Side-chain choices in a minibinder against a Nocardia PIN domain protein

The problem at this site is to cover exposed hydrophobic side chains while accommodating the polar groups right beside them. The target, a PIN domain-containing protein from Nocardia, presents a helical surface where leucine, phenylalanine, valine and isoleucine lie among glutamines and arginines, next to a proline-rich chain end. All structures and binding outcomes here come from computational prediction, and none is measured.

The target sequence is: MSVADHTALTSLARSPLFGQVIMRQFTQQRRIMVVPTVSLMAAMRAVDNIDELGRLLDNRVAVRWAELDAATAIRTGTTVPMADDHTEWPLVAPVVFTAQHLDMPVLTAKPELYRGYKVQIAPMP

The starting binder, 71 residues long, is: SNMSIAEFKREVIKELRILLFRYYDLERNGIKPSEELVNRIYELFSKVLIEELLEFFRDFFKELAEYVKRQ

Backbone model:
Amino acid sequence: MSVADHTALTSLARSPLFGQVIMRQFTQQRRIMVVPTVSLMAAMRAVDNIDELGRLLDNRVAVRWAELDAATAIRTGTTVPMADDHTEWPLVAPVVFTAQHLDMPVLTAKPELYRGYKVQIAPMP
Amino acid sequence: SNMSIAEFKREVIKELRILLFRYYDLERNGIKPSEELVNRIYELFSKVLIEELLEFFRDFFKELAEYVKRQ
């Protein structure tokens, strides 16, 4: 089980075969991918093929959404510290909060985004 | 044979690497990979854990990029 950030989602869309295989294996191995909706928002802005990413994540067995409602936003903003270079903090903080709250690793293609946070990393290509 | 689980998975990963290089090489040259190739690749994927696949793909994409750069 893992919490996916925006870079993990864009990595899934790098090639149809890669994304299809990974999502198929999540289903077959009964692994849950928790996706903060801010990660989805950023990834949909970044990918060339939004339809393919949408199809990959249309997986009721393996995909669970983590909404950033007002209560969760307050808890995230008050508990996740902002690093000195905060350009990505709004995308990173909901992921960190969710991963710590659920005791799950962060699935990411950019592990350096999480330097200084107490989270385990599951690296994506 | 009495191959261990670890040895079996290493052989699966070894064959998967060969087939995926063939797949992406065909794709980059505009040639549609055969159904036989695609089916074998999916069969091999089903034999390994997701963490093992993620590790494999991290190494594979780096190696593929280096191969393409030298072409």

The binder meets the target with three helices and the loop between the second and third. Each trial makes a mutation in the best design so far, the incumbent, and is judged against it.

Trial 1 puts leucine in place of Val48, a binder loop residue whose backbone hydrogen-bonds to target Gln25 and Gln29. The variant is predicted to be a stronger binder than the start, and Leu48 is carried forward. The backbone bonds persist, and binder Leu53 now touches target Val21. Since the new side chain makes no target contact, it may work by settling the loop's shape.

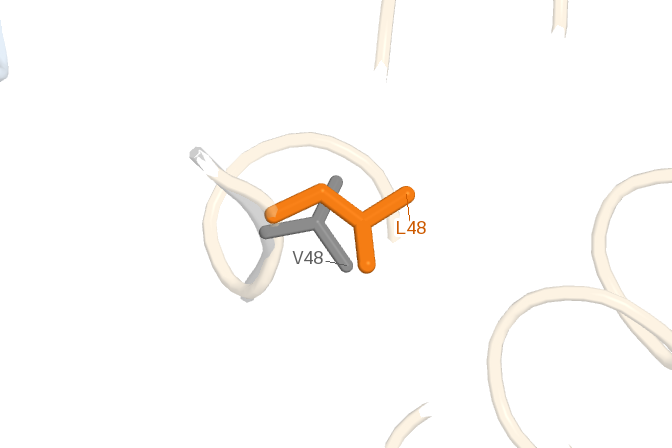
Leucine (orange) in place of binder Val48 (gray), with no target residue near enough to appear in the blue used for them. Only one of the repeated predictions is pictured each time, with dashes for its possible hydrogen bonds; only those that persist from model to model count as bonds in the text.

Trial 2 puts tyrosine in place of Leu54, on the third helix, which in the incumbent rests against target Ile22. Predicted affinity turns out lower. Tyrosine keeps Ile22 and reaches target Leu107 and Pro125, but its neighbours rearrange, gaining some contacts while losing those from Ile50 to target Arg31 and from Arg58 to target Met124, among others. The ring probably gains its reach at the expense of the surrounding fit.

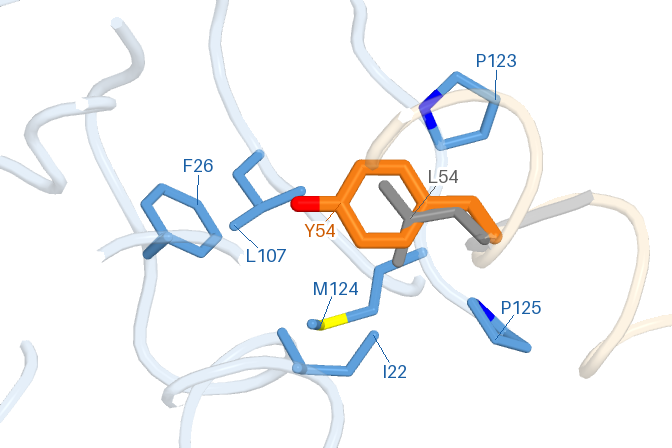
Tyrosine in place of binder Leu54, with target Ile22, Phe26, Leu107, Pro123, Met124 and Pro125.

Trial 3 tries methionine in place of Arg58, a third-helix residue that lies along target Pro123, Met124 and Pro125 and hydrogen-bonds to the Pro123 backbone. The computed result for binding is parity with the incumbent, so arginine stays. Methionine keeps the packing without the hydrogen bond, which suggests that arginine's long nonpolar stem supplies much of its value here.

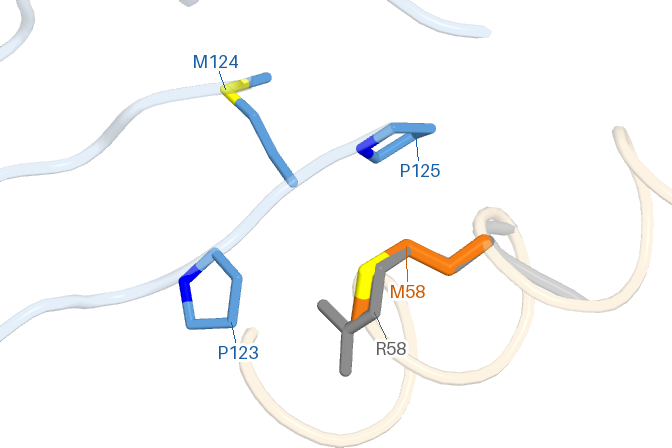
Methionine in place of binder Arg58, with target Pro123, Met124 and Pro125.

Trial 4 places isoleucine at binder position 54, replacing the leucine that touches target Ile22. The predicted verdict is an impaired binder. Isoleucine contacts target Met124 instead. The two side chains are the same size, so shape is the likely issue: isoleucine branches at the beta carbon, right next to the backbone, which helices accommodate less easily.

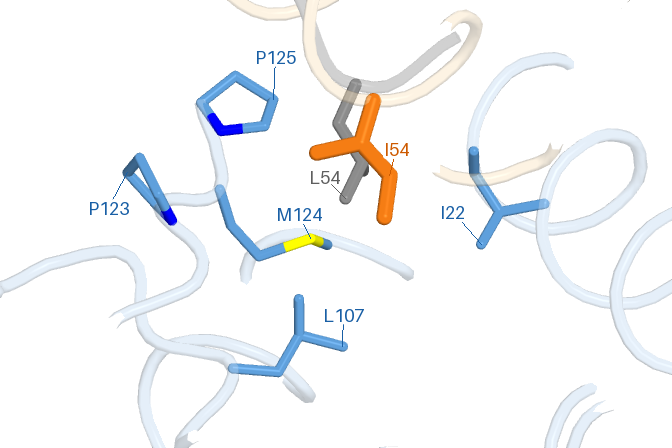
Isoleucine in place of binder Leu54, with target Ile22, Leu107, Pro123, Met124 and Pro125.

Trial 5 puts valine in place of the same Leu54, again starting from its contact with target Ile22. This variant is modelled as a much weaker binder than the incumbent. Valine also switches to target Met124, which binder Arg58 no longer touches, while binder Phe57 picks up target Val21. Beta branching combined with a shorter reach could explain why it fares worse than isoleucine.

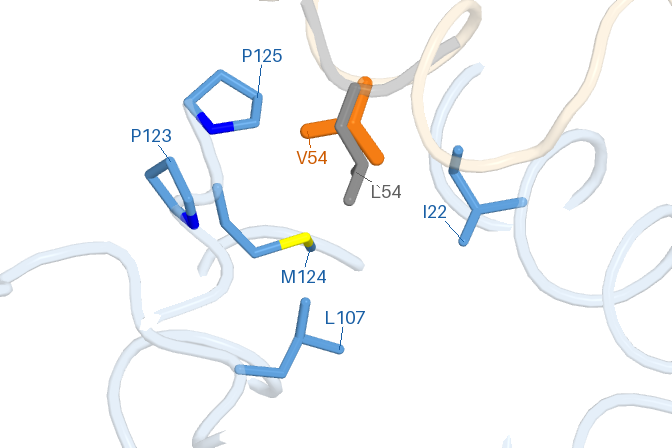
Valine in place of binder Leu54, with target Ile22, Leu107, Pro123, Met124 and Pro125.

Trial 6 tries alanine in place of Ile50, early in the third helix. The isoleucine nestles among target Gln25, Phe26, Gln29 and Arg31, with a backbone hydrogen bond to Gln29. Computed affinity comes out lower. Alanine keeps that bond but packs only against Phe26, so the position appears to need enough bulk to span the patch.

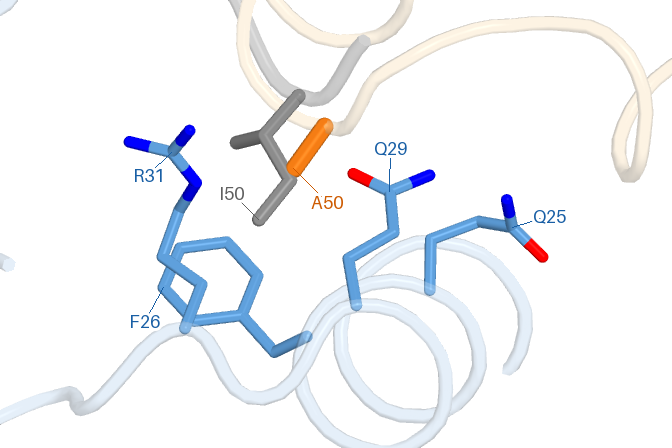
Alanine in place of binder Ile50, with target Gln25, Phe26, Gln29 and Arg31.

Trial 7 puts histidine in place of Leu48, the loop residue bonded through its backbone to target Gln25 and Gln29. For binding, the prediction is a loss relative to the incumbent. Both bonds survive, but binder Leu53 lets go of target Val21. That contact arrives with leucine at 48 and leaves with it, supporting an indirect role in positioning the next helix.

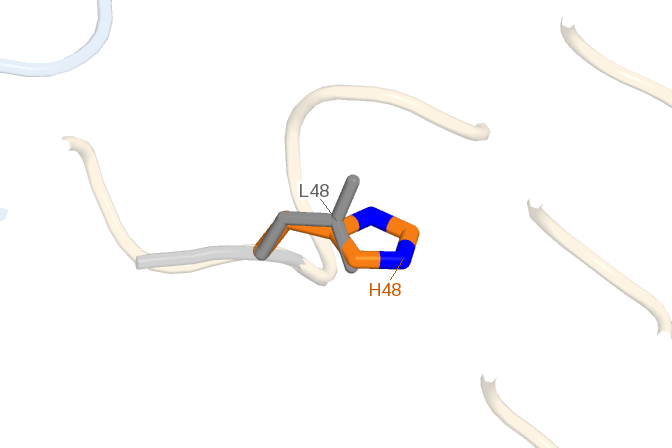
Histidine in place of binder Leu48, with no target residue close enough to draw.

Trial 8 puts methionine in place of Phe57, whose ring projects from the third helix onto target Phe18. The computed verdict is an improved binder, and Met57 joins the incumbent. The Phe18 contact remains, while binder Ile41 gains target Leu17 and binder Leu53 gains target Ile22. A flexible chain may let the helices seat more closely than a rigid ring does.

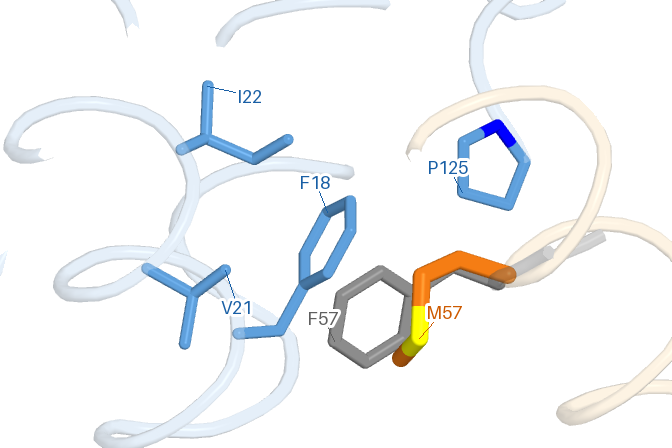
Methionine in place of binder Phe57, with target Phe18, Val21, Ile22 and Pro125.

Trial 9 tries proline in place of Glu36, a second-helix residue with no lasting target contact. The variant is predicted to bind about as well as the incumbent and is not kept. Proline makes no steady contact either. It often disrupts helices, but is probably tolerated here because it lies near the helix's beginning.

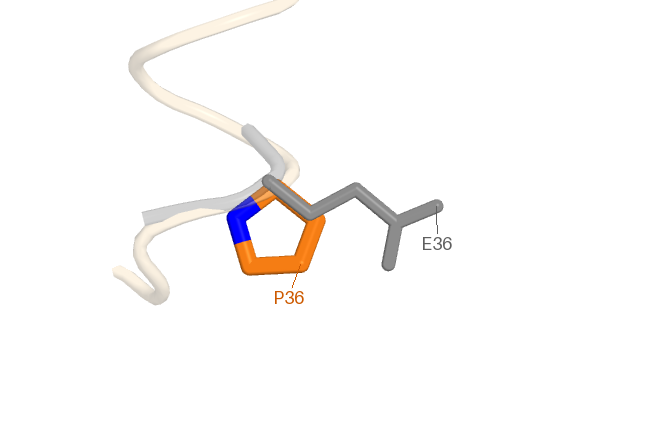
Proline in place of binder Glu36, with no target residue close enough to draw.

Trial 10 puts glutamine in place of Leu53, on the third helix, which now touches target Val21, Ile22 and Gln25. Predicted affinity turns out far lower. Glutamine retains only Gln25, and binder Phe45 and Leu48 both lose their backbone hydrogen bonds to that residue. Despite some new packing nearby, the long polar side chain seems to sacrifice hydrophobic contact and upset the bonding around Gln25.

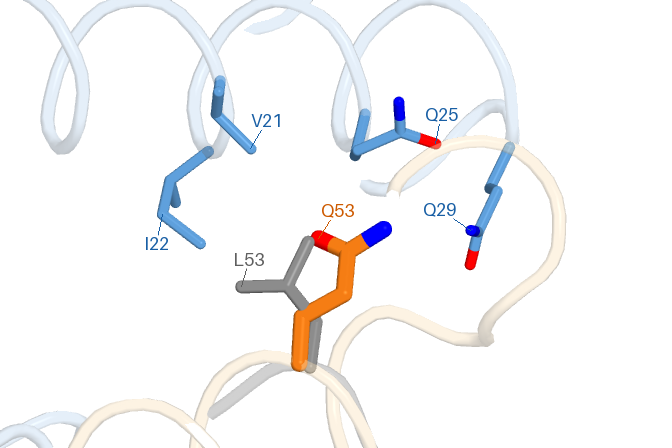
Glutamine in place of binder Leu53, with target Val21, Ile22, Gln25 and Gln29.

Trial 11 tries phenylalanine in place of Leu53, with the same starting contacts to target Val21, Ile22 and Gln25. The modelled result is a large loss of binding. The ring keeps Val21 and Ile22 and reaches target Phe18, but leaves Gln25. Being hydrophobic is apparently insufficient, and the space may be too tight for a ring.

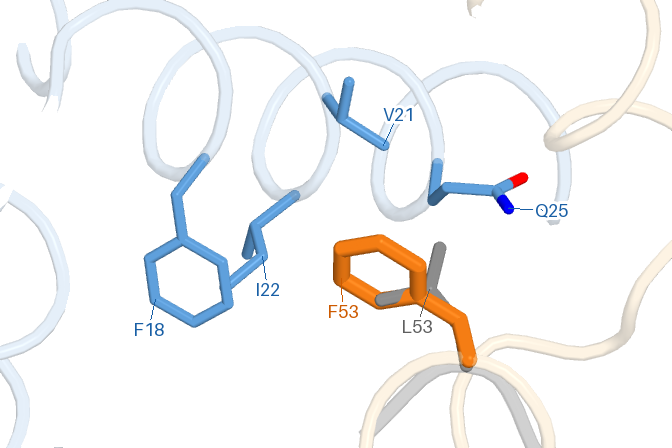
Phenylalanine in place of binder Leu53, with target Phe18, Val21, Ile22 and Gln25.

Trial 12 puts phenylalanine in place of Tyr23, a first-helix residue leaning on target Leu17. The predicted verdict is an equivalent binder, so tyrosine stays. Phenylalanine holds Leu17 and adds target Pro16, while binder Tyr24 leaves Leu17 and moves its hydrogen bond from target Ser15 to the Pro16 backbone. The shifts seem to cancel, making the hydroxyl at 23 look dispensable.

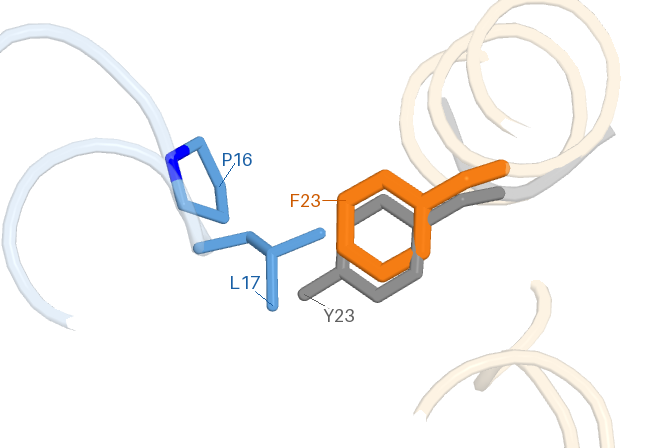
Phenylalanine in place of binder Tyr23, with target Pro16 and Leu17.

Trial 13 tries valine in place of binder Met57, which sits against target Phe18. The variant is expected to bind more weakly than the incumbent. Valine touches Phe18 and target Pro125, and other binder residues close in on Phe18, but Tyr24 loses its packing with target Ser15 and Leu17, as does Ile50 with target Gln25. A short, branched residue may draw the binder inward here at a cost elsewhere.

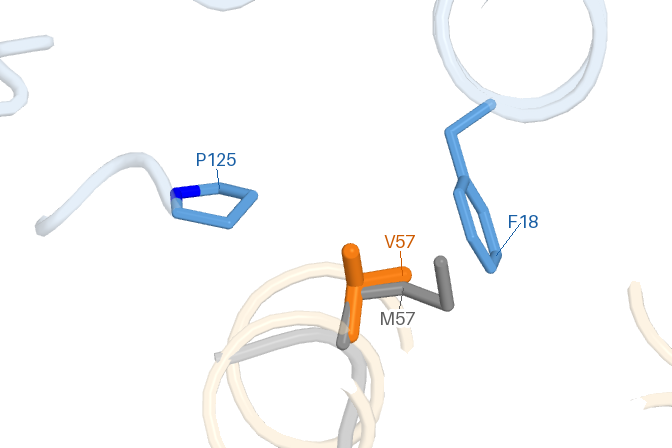
Valine in place of binder Met57, with target Phe18 and Pro125.

Trial 14 puts threonine in place of binder Leu53, which contacts target Val21, Ile22 and Gln25. Computed affinity turns out higher, and Thr53 is carried forward. Threonine packs against Gln25 and hydrogen-bonds to it. The Val21 and Ile22 contacts go, along with binder Tyr42's hydrogen bond to target Gln20 and binder Leu54's contact with Ile22. Unlike glutamine, threonine leaves the backbone bonds to Gln25 intact, so its advantage plausibly lies in adding a polar partner on a compact side chain.

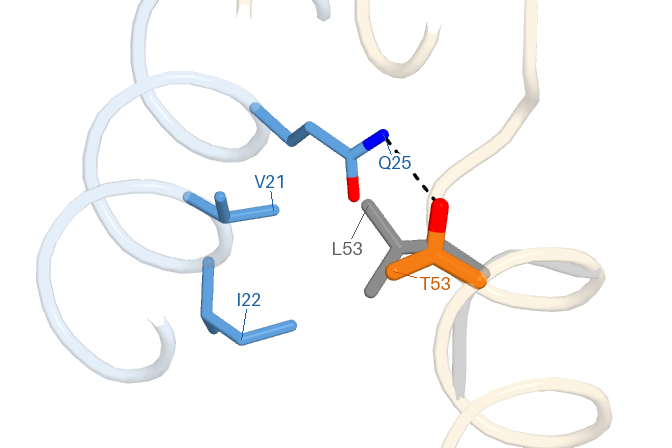
Threonine in place of binder Leu53, with target Val21, Ile22 and Gln25.

Trial 15 tries tyrosine in place of Phe45, a second-helix residue that covers target Val21 and bonds through its backbone to target Gln25. The prediction for binding is a loss against the incumbent. Both interactions remain, binder Tyr42 regains its bond to target Gln20, and binder Leu54 touches target Met124. The contacts do not explain the loss.

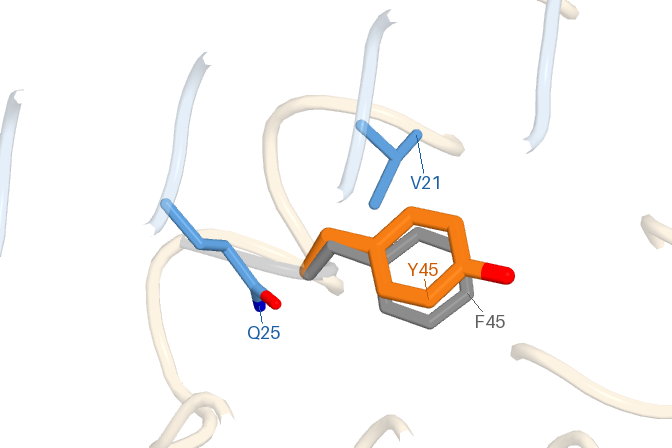
Tyrosine in place of binder Phe45, with target Val21 and Gln25.

Trial 16 puts phenylalanine in place of Tyr24, on the first helix, which hydrogen-bonds to target Ser15 and lies against both Ser15 and Leu17. The modelled verdict is an equivalent binder, and the incumbent stands. Only the packing with Ser15 remains. The hydrogen bond probably adds little, as is common where water can substitute at an interface's edge.

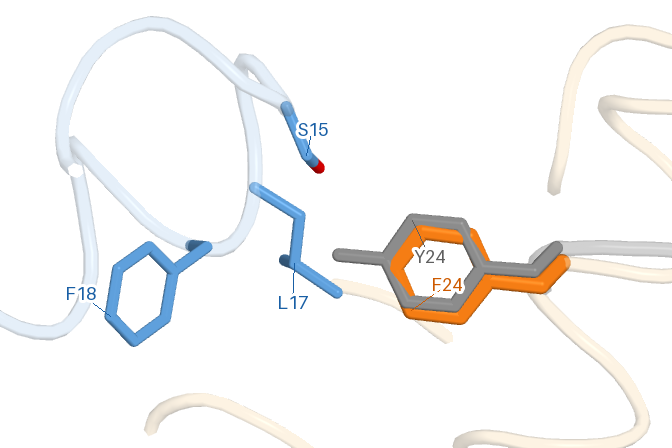
Phenylalanine in place of binder Tyr24, with target Ser15, Leu17 and Phe18.

Trial 17 tries aspartate in place of Phe61, a third-helix residue touching target Arg14, Phe18 and Pro125. The variant is predicted to be a weaker binder than the incumbent. Aspartate forms a salt bridge with Arg14 but gives up the ring's packing, although binder Met57 now reaches Pro125. An exposed charge pair likely cannot repay the lost hydrophobic cover.

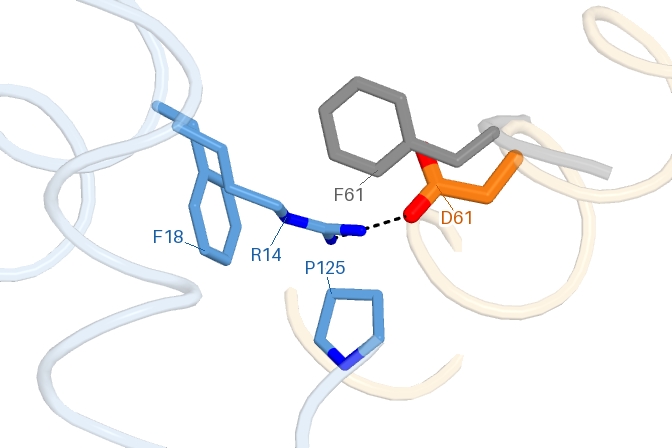
Aspartate in place of binder Phe61, with target Arg14, Phe18 and Pro125.

The best design overall is the one from trial 14, carrying Leu48, Thr53 and Met57. It is predicted to bind far better than the start, and its interface is modelled with confidence.

Its sequence is: SNMSIAEFKREVIKELRILLFRYYDLERNGIKPSEELVNRIYELFSKLLIEETLEFMRDFFKELAEYVKRQ

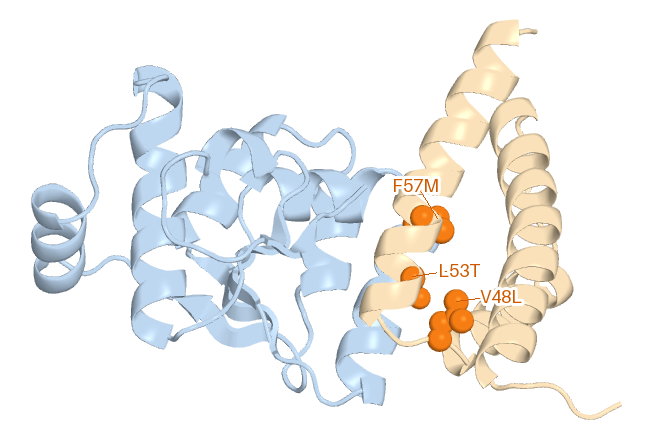
The whole final complex, with the target pale blue, the binder pale orange and the side chains that differ from the start as orange spheres.

The predictions favor a binder that meets the target's glutamines with hydrogen bonds and covers the nonpolar surface around them. Target Gln25 and Gln29 are held by the backbone of binder residues 45, 48 and 50, and a compact threonine at 53 adds a bond to Gln25. Glutamine and phenylalanine at 53 are both strongly disfavored. Leucine is preferred to valine or histidine at 48, apparently for its effect on the loop.

For nonpolar cover, the predictions favor binder Ile50 over target Phe26, binder Phe45 over target Val21, and a flexible Met57 with an aromatic Phe61 around target Phe18. Leucine is the best residue tried at 54, even though it has no steady target contact in the final model. Binder Ile41, Tyr42 and Glu51, the last salt-bridged to target Arg31, also sit in the interface but are untested. The hydroxyls at 23 and 24 and the charge at 58 each appear optional. The changes to avoid are beta branching at 54 or 57, tyrosine at 45 or 54, trimming 50 to alanine, and trading the ring at 61 for aspartate.